# Minibinder design against the DUF2470 domain-containing protein

The target was the DUF2470 domain-containing protein from Actinomycetota.

Target sequence, possibly a single domain: MSPSNPFSPEVVAAVTAHMNGDHPEDTLLICRALGGQPEATAARMTGLDGDGGDYAVTVDGTEHAVRVPWARPLTERAQIRAEVVRMYQESCDRLGVTPRGRH

Starting binder sequence: MSAEEVEREIERRLERFEAEGAPALTDEEHDELERLFDELVRAVGKREAERRWARLMLRYYRRRRRRRAQ

In silico complex, binder last:
Amino acid sequence: MSPSNPFSPEVVAAVTAHMNGDHPEDTLLICRALGGQPEATAARMTGLDGDGGDYAVTVDGTEHAVRVPWARPLTERAQIRAEVVRMYQESCDRLGVTPRGRH
Amino acid sequence: MSAEEVEREIERRLERFEAEGAPALTDEEHDELERLFDELVRAVGKREAERRWARLMLRYYRRRRRRRAQ
Repeated sequence: MSPSNPFSPEVVAAVTAHMNGDHPEDTLLICRALGGQPEATAARMTGLDGDGGDYAVTVDGTEHAVRVPWARPLTERAQIRAEVVRMYQESCDRLGVTPRGRH
Repeated sequence: MSAEEVEREIERRLERFEAEGAPALTDEEHDELERLFDELVRAVGKREAERRWARLMLRYYRRRRRRRAQ
């Protein structure tokens, strides 16, 4: 049977590639603040589903898996960007970091 | 526009963005791409549009990584 993920493997791969290519610093801040990894030195998105994102996080030179839930279930591709933006801004607020501008 | 024309336009926009050297797509560029995605949905339906969009985006990020590694 197909997995319960509302997002196809192709969409998951494309979103993951986008986040890792364009937003590696944002991803690190999210994992630090919302993923419970304040000591993380690197992070990358490895996947996602309707309930959250999956990340590989480096702490003290060792990589491990971290799951960060969305604020609410997502069912549409466009909702992913909006939620990641929200998570980034919340992470900056929690860490006392000024969000970088986006154009 | 036909699906083929929409796909070519998405590719042209992505290549232009890479040539400009920006580290990330701007909100305006995302809005432009989402408008084109909506046109693709009209042409081939949502599921097929997502599949084609995803392949174009993956191709773009793979090419960008190779270019920046050189």

All structures and binding changes here came from a computational model, and none was measured.

1. With the swaps W53Q and Y61N, the binder was predicted to bind far worse than the starting design. Its Trp53 had rested against target Ala14 and Arg77, while its Tyr61 had covered target Ala17, His18, Gly21 and Asp22, hydrogen bonding to His18 and Asp22. The candidate could not be placed reliably, perhaps because two small amides could not replace these rings on helix 3.

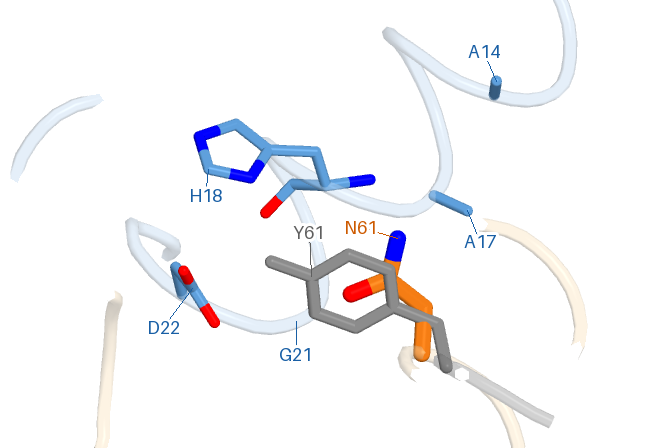
Y61N, laid onto the earlier pose, with the old side chain gray, the new one orange, and target Ala14, Ala17, His18, Gly21 and Asp22 blue. Here and below, any dashes link polar atoms that lie close in one sampled model; the discussion ignores those that don't recur across predictions.

2. A24H with L58I was expected to hurt. Binder loop position 24 still touched target Asp22, and binder Ile58 met target Ala13 and Ala14 as leucine had. The unchanged contacts did not explain the decline.

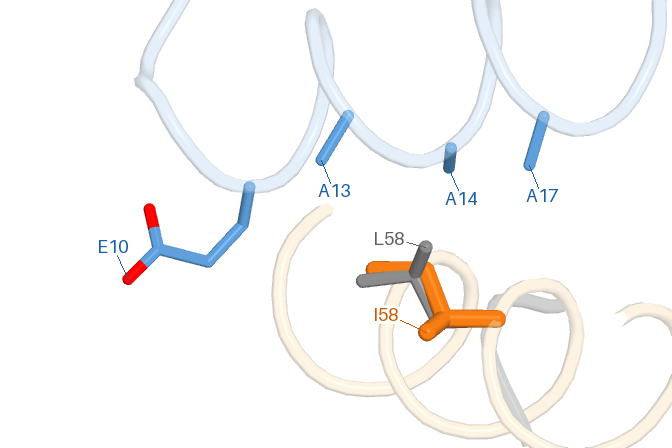
L58I beside target Glu10, Ala13, Ala14 and Ala17.

3. Predicted binding was far weaker after E50H and R64A. Binder Glu50 had leaned on target Val11, and binder Arg64 had formed a salt bridge with target Asp22 and a hydrogen bond to the Gly21 backbone. No dependable bound arrangement emerged. Alanine cannot make either of arginine's bonds, a plausible cause, although the swaps were not separated.

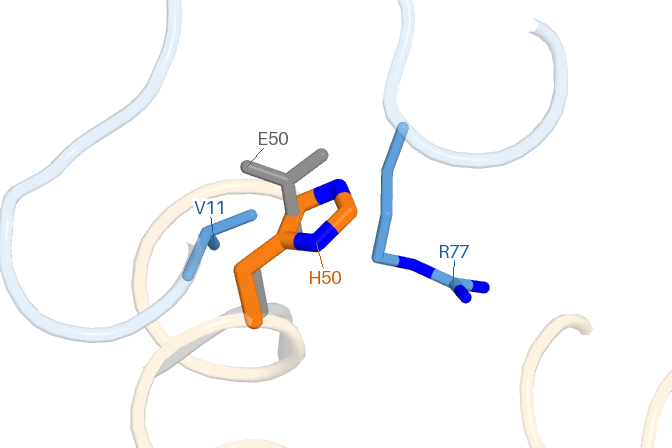
E50H, laid onto the earlier pose, near target Val11 and Arg77.

4. K46Q and W53Y together left predicted binding about the same, and the candidate was set aside. Binder Gln46 lost lysine's salt bridge to target Glu76, and binder Tyr53 touched target Arg77 but no longer Ala14. Among other shifts, binder Asp27 lost its bridge to target Arg81 while binder Asp31 gained one to target Arg102, so gains and losses may have cancelled.

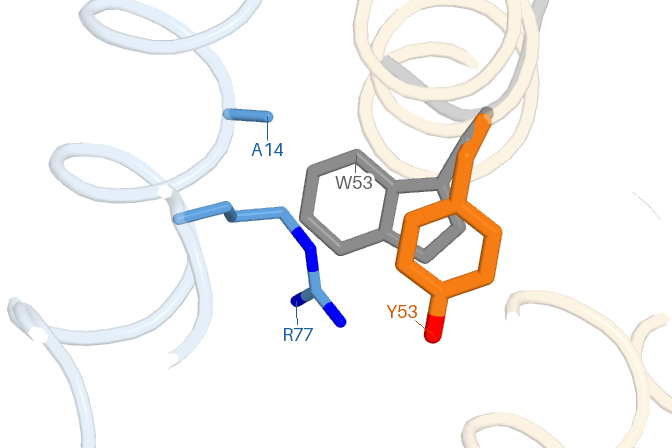
W53Y beside target Ala14 and Arg77.

5. W53Y alone was predicted to improve binding, and this candidate became the working design. The smaller ring again kept target Arg77 and gave up Ala14. Binder Glu50 now lay against that arginine too, and binder Ala54 reached target Val11, although the bridge from binder Asp27 to target Arg81 went. Tyrosine may have let helix 3 settle more snugly, and the comparison with candidate 4 suggested that binder Lys46 was worth keeping.

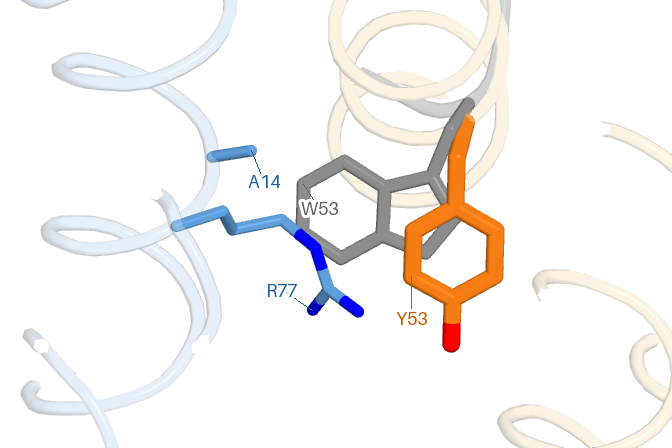
W53Y with target Ala14 and Arg77 drawn.

6. The candidate carrying E34P and E50Y was predicted to bind far worse than the working design. Both binder glutamates had engaged target Arg77, Glu34 through a salt bridge and Glu50 through close contact and a hydrogen bond to its backbone. The new complex was too uncertain to interpret. Proline could have distorted helix 2, and losing two acids around one arginine probably added to the cost.

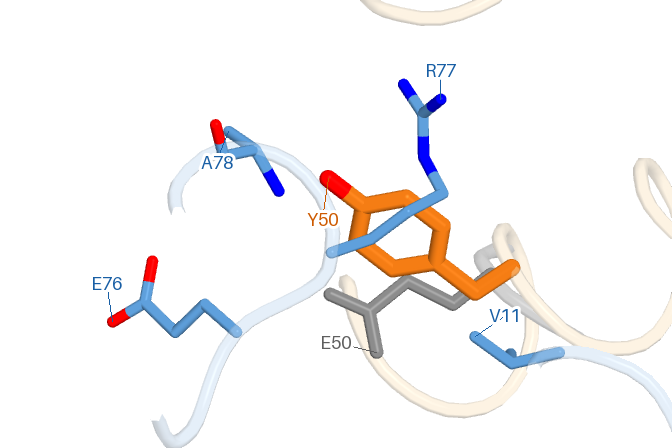
E50Y, laid onto the earlier pose, among target Val11, Glu76, Arg77 and Ala78.

7. R64E was expected to hurt greatly. Binder Arg64 had held the backbone of target Gly21 and the carboxylate of Asp22, and without it the model found no convincing placement. Glutamate cannot donate that hydrogen bond and would likely repel the aspartate. As in candidate 3, the result pointed to a need for a positive hydrogen bond donor here.

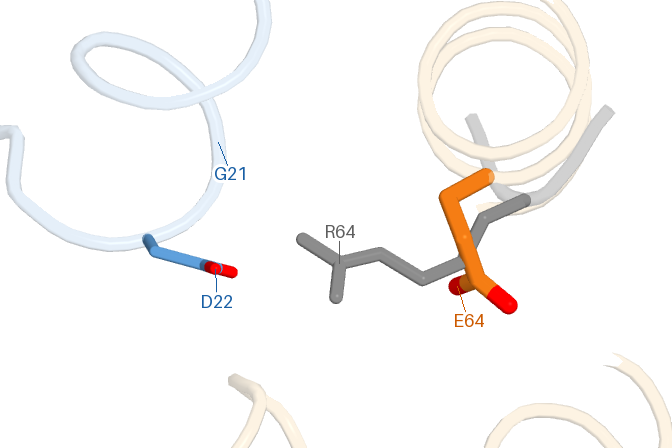
R64E near target Gly21 and Asp22.

8. Combining A24S with the reversal Y53W made predicted binding far weaker. Binder Ser24 still touched target Asp22, and binder Trp53 still touched target Arg77. Binder Glu50 no longer lay against that arginine, while binder Asp27 regained its bridge to target Arg81. Undoing the tyrosine probably contributed, but these modest shifts did not explain so large a drop.

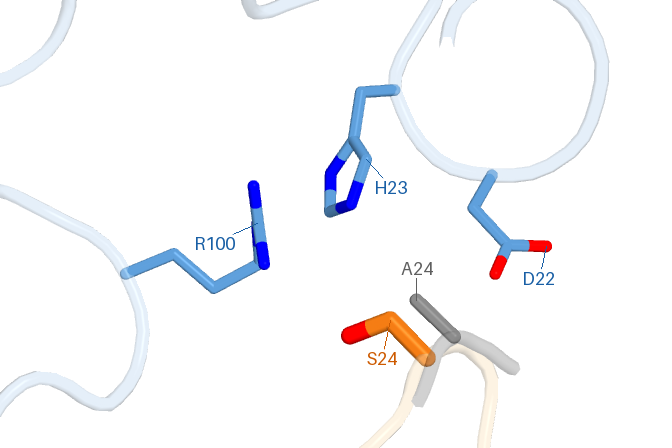
A24S, with the old binder laid onto the new pose, near target Asp22, His23 and Arg100.

9. Combining A24S with H30L was predicted to improve binding greatly, and both swaps entered the working design. On helix 2, binder His30 had only grazed target His18 and Arg81, whereas Leu30 sat firmly against both. Binder Ser24 stayed on target Asp22, binder Asp27 recovered its bridge to target Arg81, and binder Glu50 moved toward target Ser8 and Val11. Leucine plausibly suited the histidine ring and the arginine's hydrocarbon stem, though it was never tested alone.

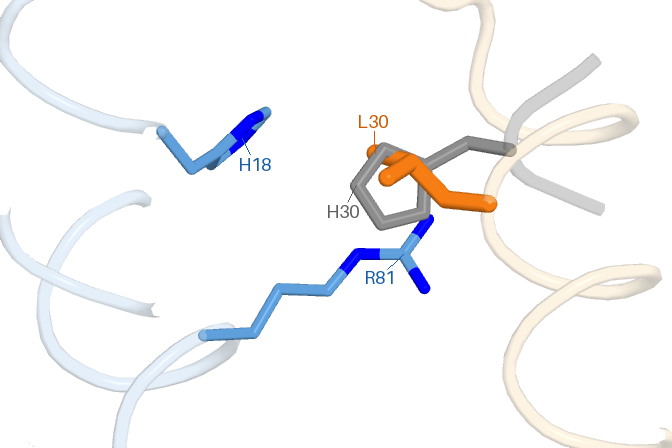
H30L beside target His18 and Arg81.

10. F37E with Y61H made no appreciable difference to predicted binding, so the working design stood. Binder Glu37 kept phenylalanine's contact with target Arg77 and added a salt bridge. Binder His61 retained target Ala17 and His18 but lost Gly21 and Asp22. A gain at one site may have balanced a loss at the other.

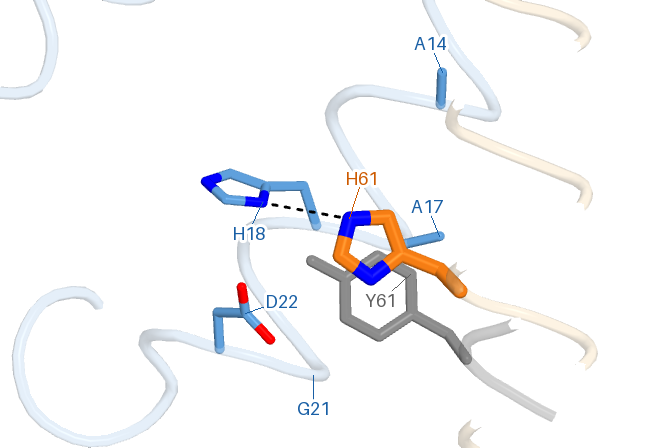
Y61H among target Ala14, Ala17, His18, Gly21 and Asp22.

11. R51N and L58T were predicted to impair binding severely. Binder position 51 traded contact with target Glu10 for a hydrogen bond to Ser8, and binder position 58 traded contact with target Ala13 for a hydrogen bond to the Ala14 backbone. The new bonds apparently did not make up for removing a positive side chain near an acid and a hydrophobic one from an alanine patch, though either swap could have dominated.

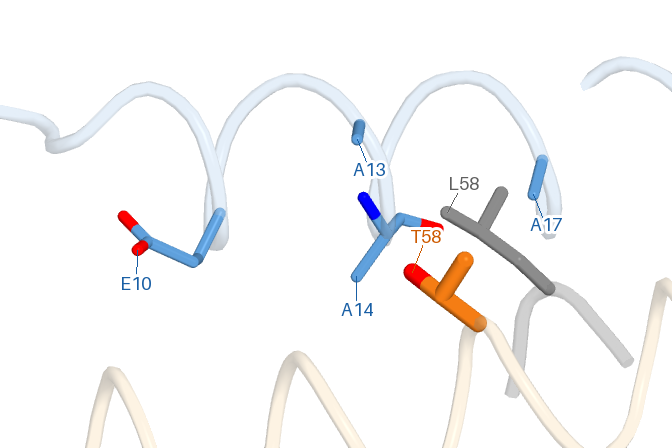
L58T beside target Glu10, Ala13, Ala14 and Ala17.

12. With Y61H alone, the candidate was predicted to bind worse. The shorter ring still hydrogen bonded to target His18 but no longer reached Gly21 or Asp22, and binder Arg64 lost its bond to the target Gly21 backbone. Tyrosine's length and hydroxyl therefore seemed useful. The result also implied that F37E had offset this loss in candidate 10.

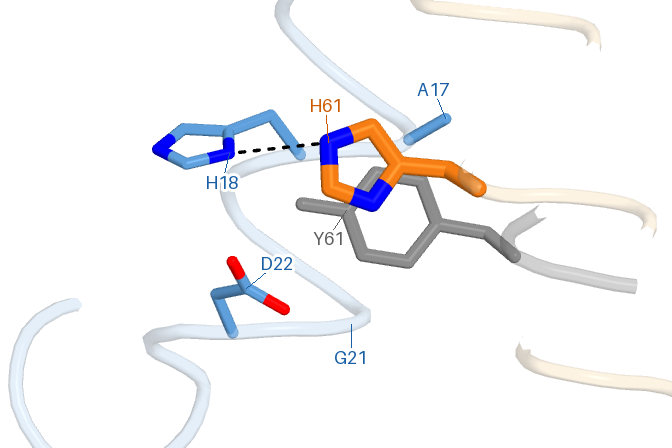
Y61H beside target Ala17, His18, Gly21 and Asp22.

13. A54G was expected to hurt badly. Binder Ala54 had nestled against target Glu10, while glycine made only glancing contact with Glu10 and Ala14. Binder Glu50 also lost its hydrogen bond to target Ser8. Removing the methyl group probably loosened a close fit, and glycine's flexibility may have destabilized helix 3.

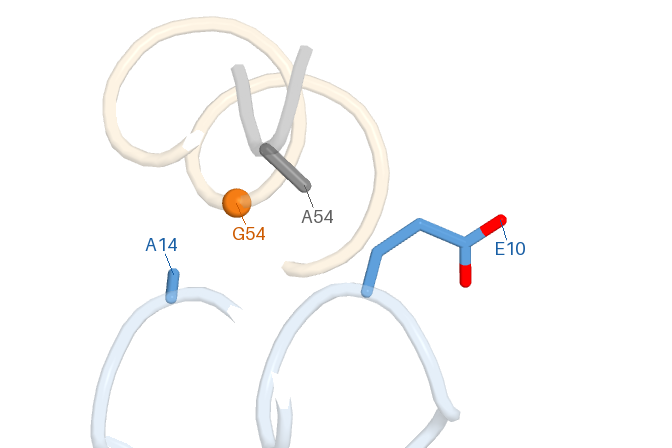
A54G near target Glu10 and Ala14.

14. After D27F and E39R, predicted binding was far weaker. Binder Asp27 had paired with target Arg81, whereas binder Glu39 had no lasting contact with the target. The candidate had no trustworthy docked structure. Both swaps made helix 2 less negative, which may have suited the nearby target arginines poorly.

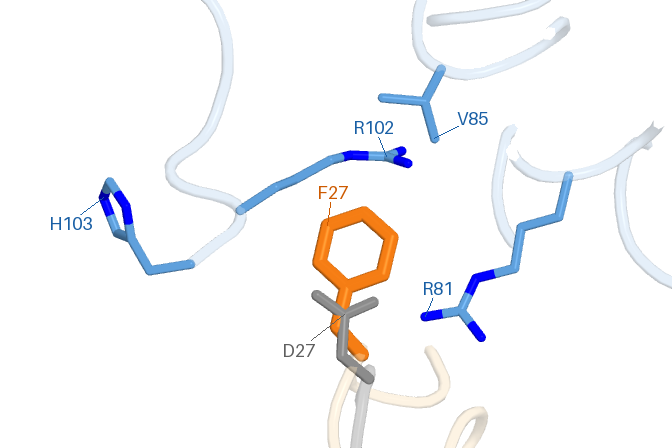
D27F among target Arg81, Val85, Arg102 and His103.

15. The pair D31E and E50F was predicted to impair binding greatly. Binder Asp31 had bridged to target Arg81, and binder Glu50 had hydrogen bonded to target Ser8 while touching Val11. The new contacts could not be assigned with confidence. D31E preserved charge, so the bulky nonpolar ring seemed the likelier cause, but neither swap was isolated.

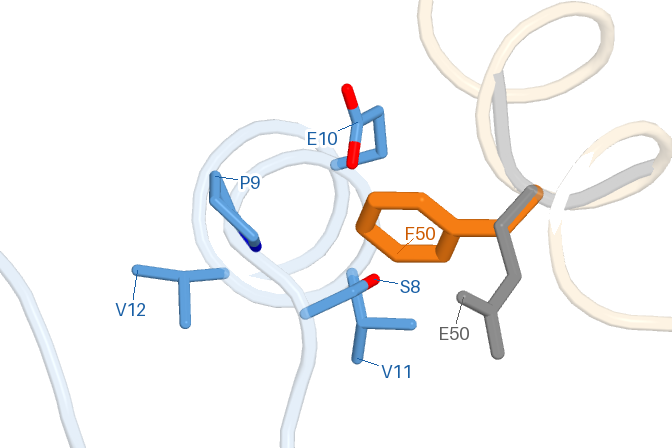
E50F, laid onto the earlier pose, near target Ser8, Pro9, Glu10, Val11 and Val12.

16. E29Q with F37E was expected to help, and both were carried into the working design. Binder position 29 made no persistent target contact before or after. Binder Glu37 again added a salt bridge to target Arg77, binder Glu34 settled against target Arg77 and Arg81, and binder Thr26 met target His103. Glutamate can lie along an arginine while pairing with its charge, a benefit consistent with candidates 10 and 12. Any contribution from E29Q remained unknown.

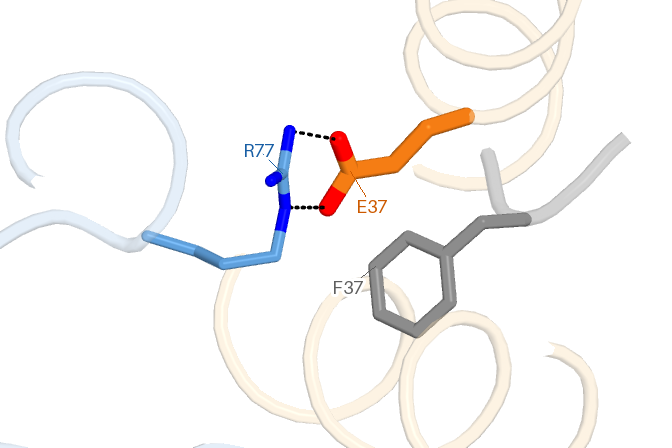
F37E beside target Arg77.

17. The candidate with L25I and E37N was predicted to bind far worse. It sat differently on the target: the backbone of binder residue 25, previously bonded to target Asp22, now bonded to target Glu76. Binder Asn37 lost the bridge to target Arg77 and only brushed Arg81. The missing charge, a branched residue in the loop, or both may have unsettled the earlier arrangement.

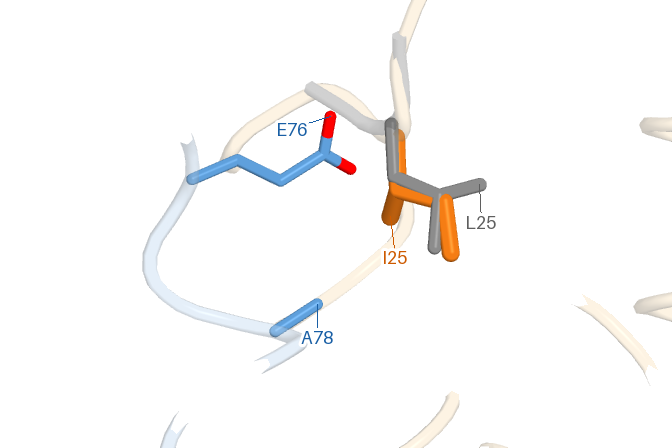
L25I, with the old binder laid onto the new pose, near target Glu76 and Ala78.

18. Predicted binding was much weaker with D27E and Y61M. Binder Glu27 kept the salt bridge to target Arg81 but lost the backbone hydrogen bond to it. Binder Met61 still covered target Ala17 and His18, yet made neither of tyrosine's hydrogen bonds, and binder Arg64 let go of target Gly21. The resemblance to candidate 12 suggested that nonpolar contact was not enough at position 61, though D27E may also have mattered.

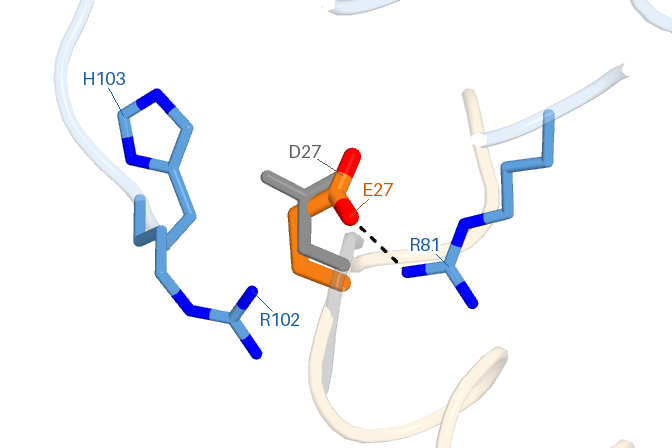
D27E near target Arg81, Arg102 and His103.

19. E34R was predicted to impair binding sharply. Binder Glu34 had bridged both target Arg77 and Arg81, whereas arginine put a positive charge next to Arg81. Binder Asp27, Leu30 and Asp31 each lost an interaction with that same target residue, suggesting that repulsion disturbed the whole cluster.

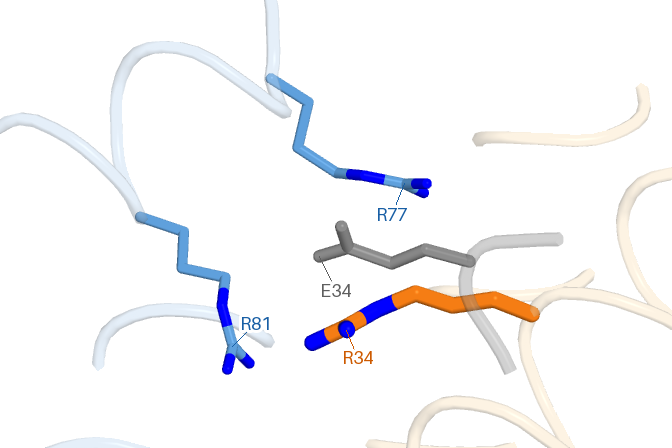
E34R beside target Arg77 and Arg81.

The best design overall was candidate 16, which carried A24S, E29Q, H30L, F37E and W53Y. It was predicted to bind far better than the starting design, and its interface was modelled with confidence.

Final binder sequence: MSAEEVEREIERRLERFEAEGAPSLTDEQLDELERLEDELVRAVGKREAERRYARLMLRYYRRRRRRRAQ

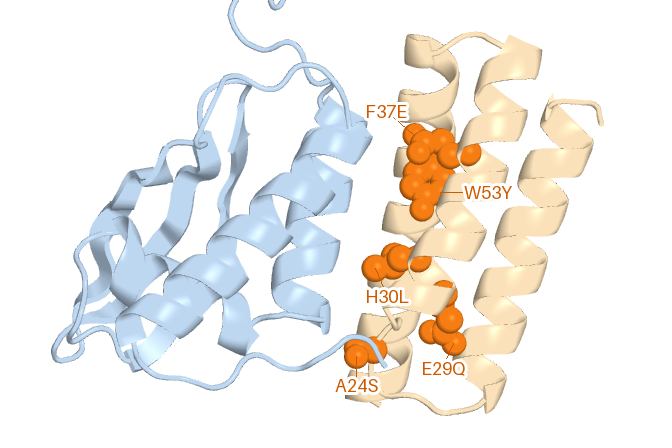
The whole final complex, with the target pale blue, the binder pale orange and side chains that differ from the start as orange spheres.

Along binder helix 2, the predictions favored an acidic face toward the target's arginines. Binder Asp27, Asp31 and Glu34 paired with target Arg81, Asp31 also reached target Arg102, and binder Glu34 and Glu37 paired with target Arg77. Among these acids, binder Leu30 supplied a hydrophobic side chain against target His18 and Arg81. The preceding loop kept a small residue at 24 and a backbone hydrogen bond from binder Leu25 to target Asp22.

On helix 3, they favored tyrosine at 61, long enough to hydrogen bond to both target His18 and Asp22, and arginine at 64 for target Gly21 and Asp22. Binder Ala54 and Leu58 provided a close nonpolar fit against target Glu10, Val11, Ala13 and Ala14. Tyrosine was preferred to tryptophan at binder position 53, with binder Glu50 beside target Arg77 and binder Lys46 paired with target Glu76.

The clearest things to avoid, from single swaps, were charge reversal at binder position 34 or 64, glycine at 54 and, less severely, histidine at 61. Proline at 34, rings at 27 or 50, asparagine at 37 and threonine or isoleucine at 58 also accompanied weaker predicted binding, but appeared only in paired swaps, so their individual costs were uncertain.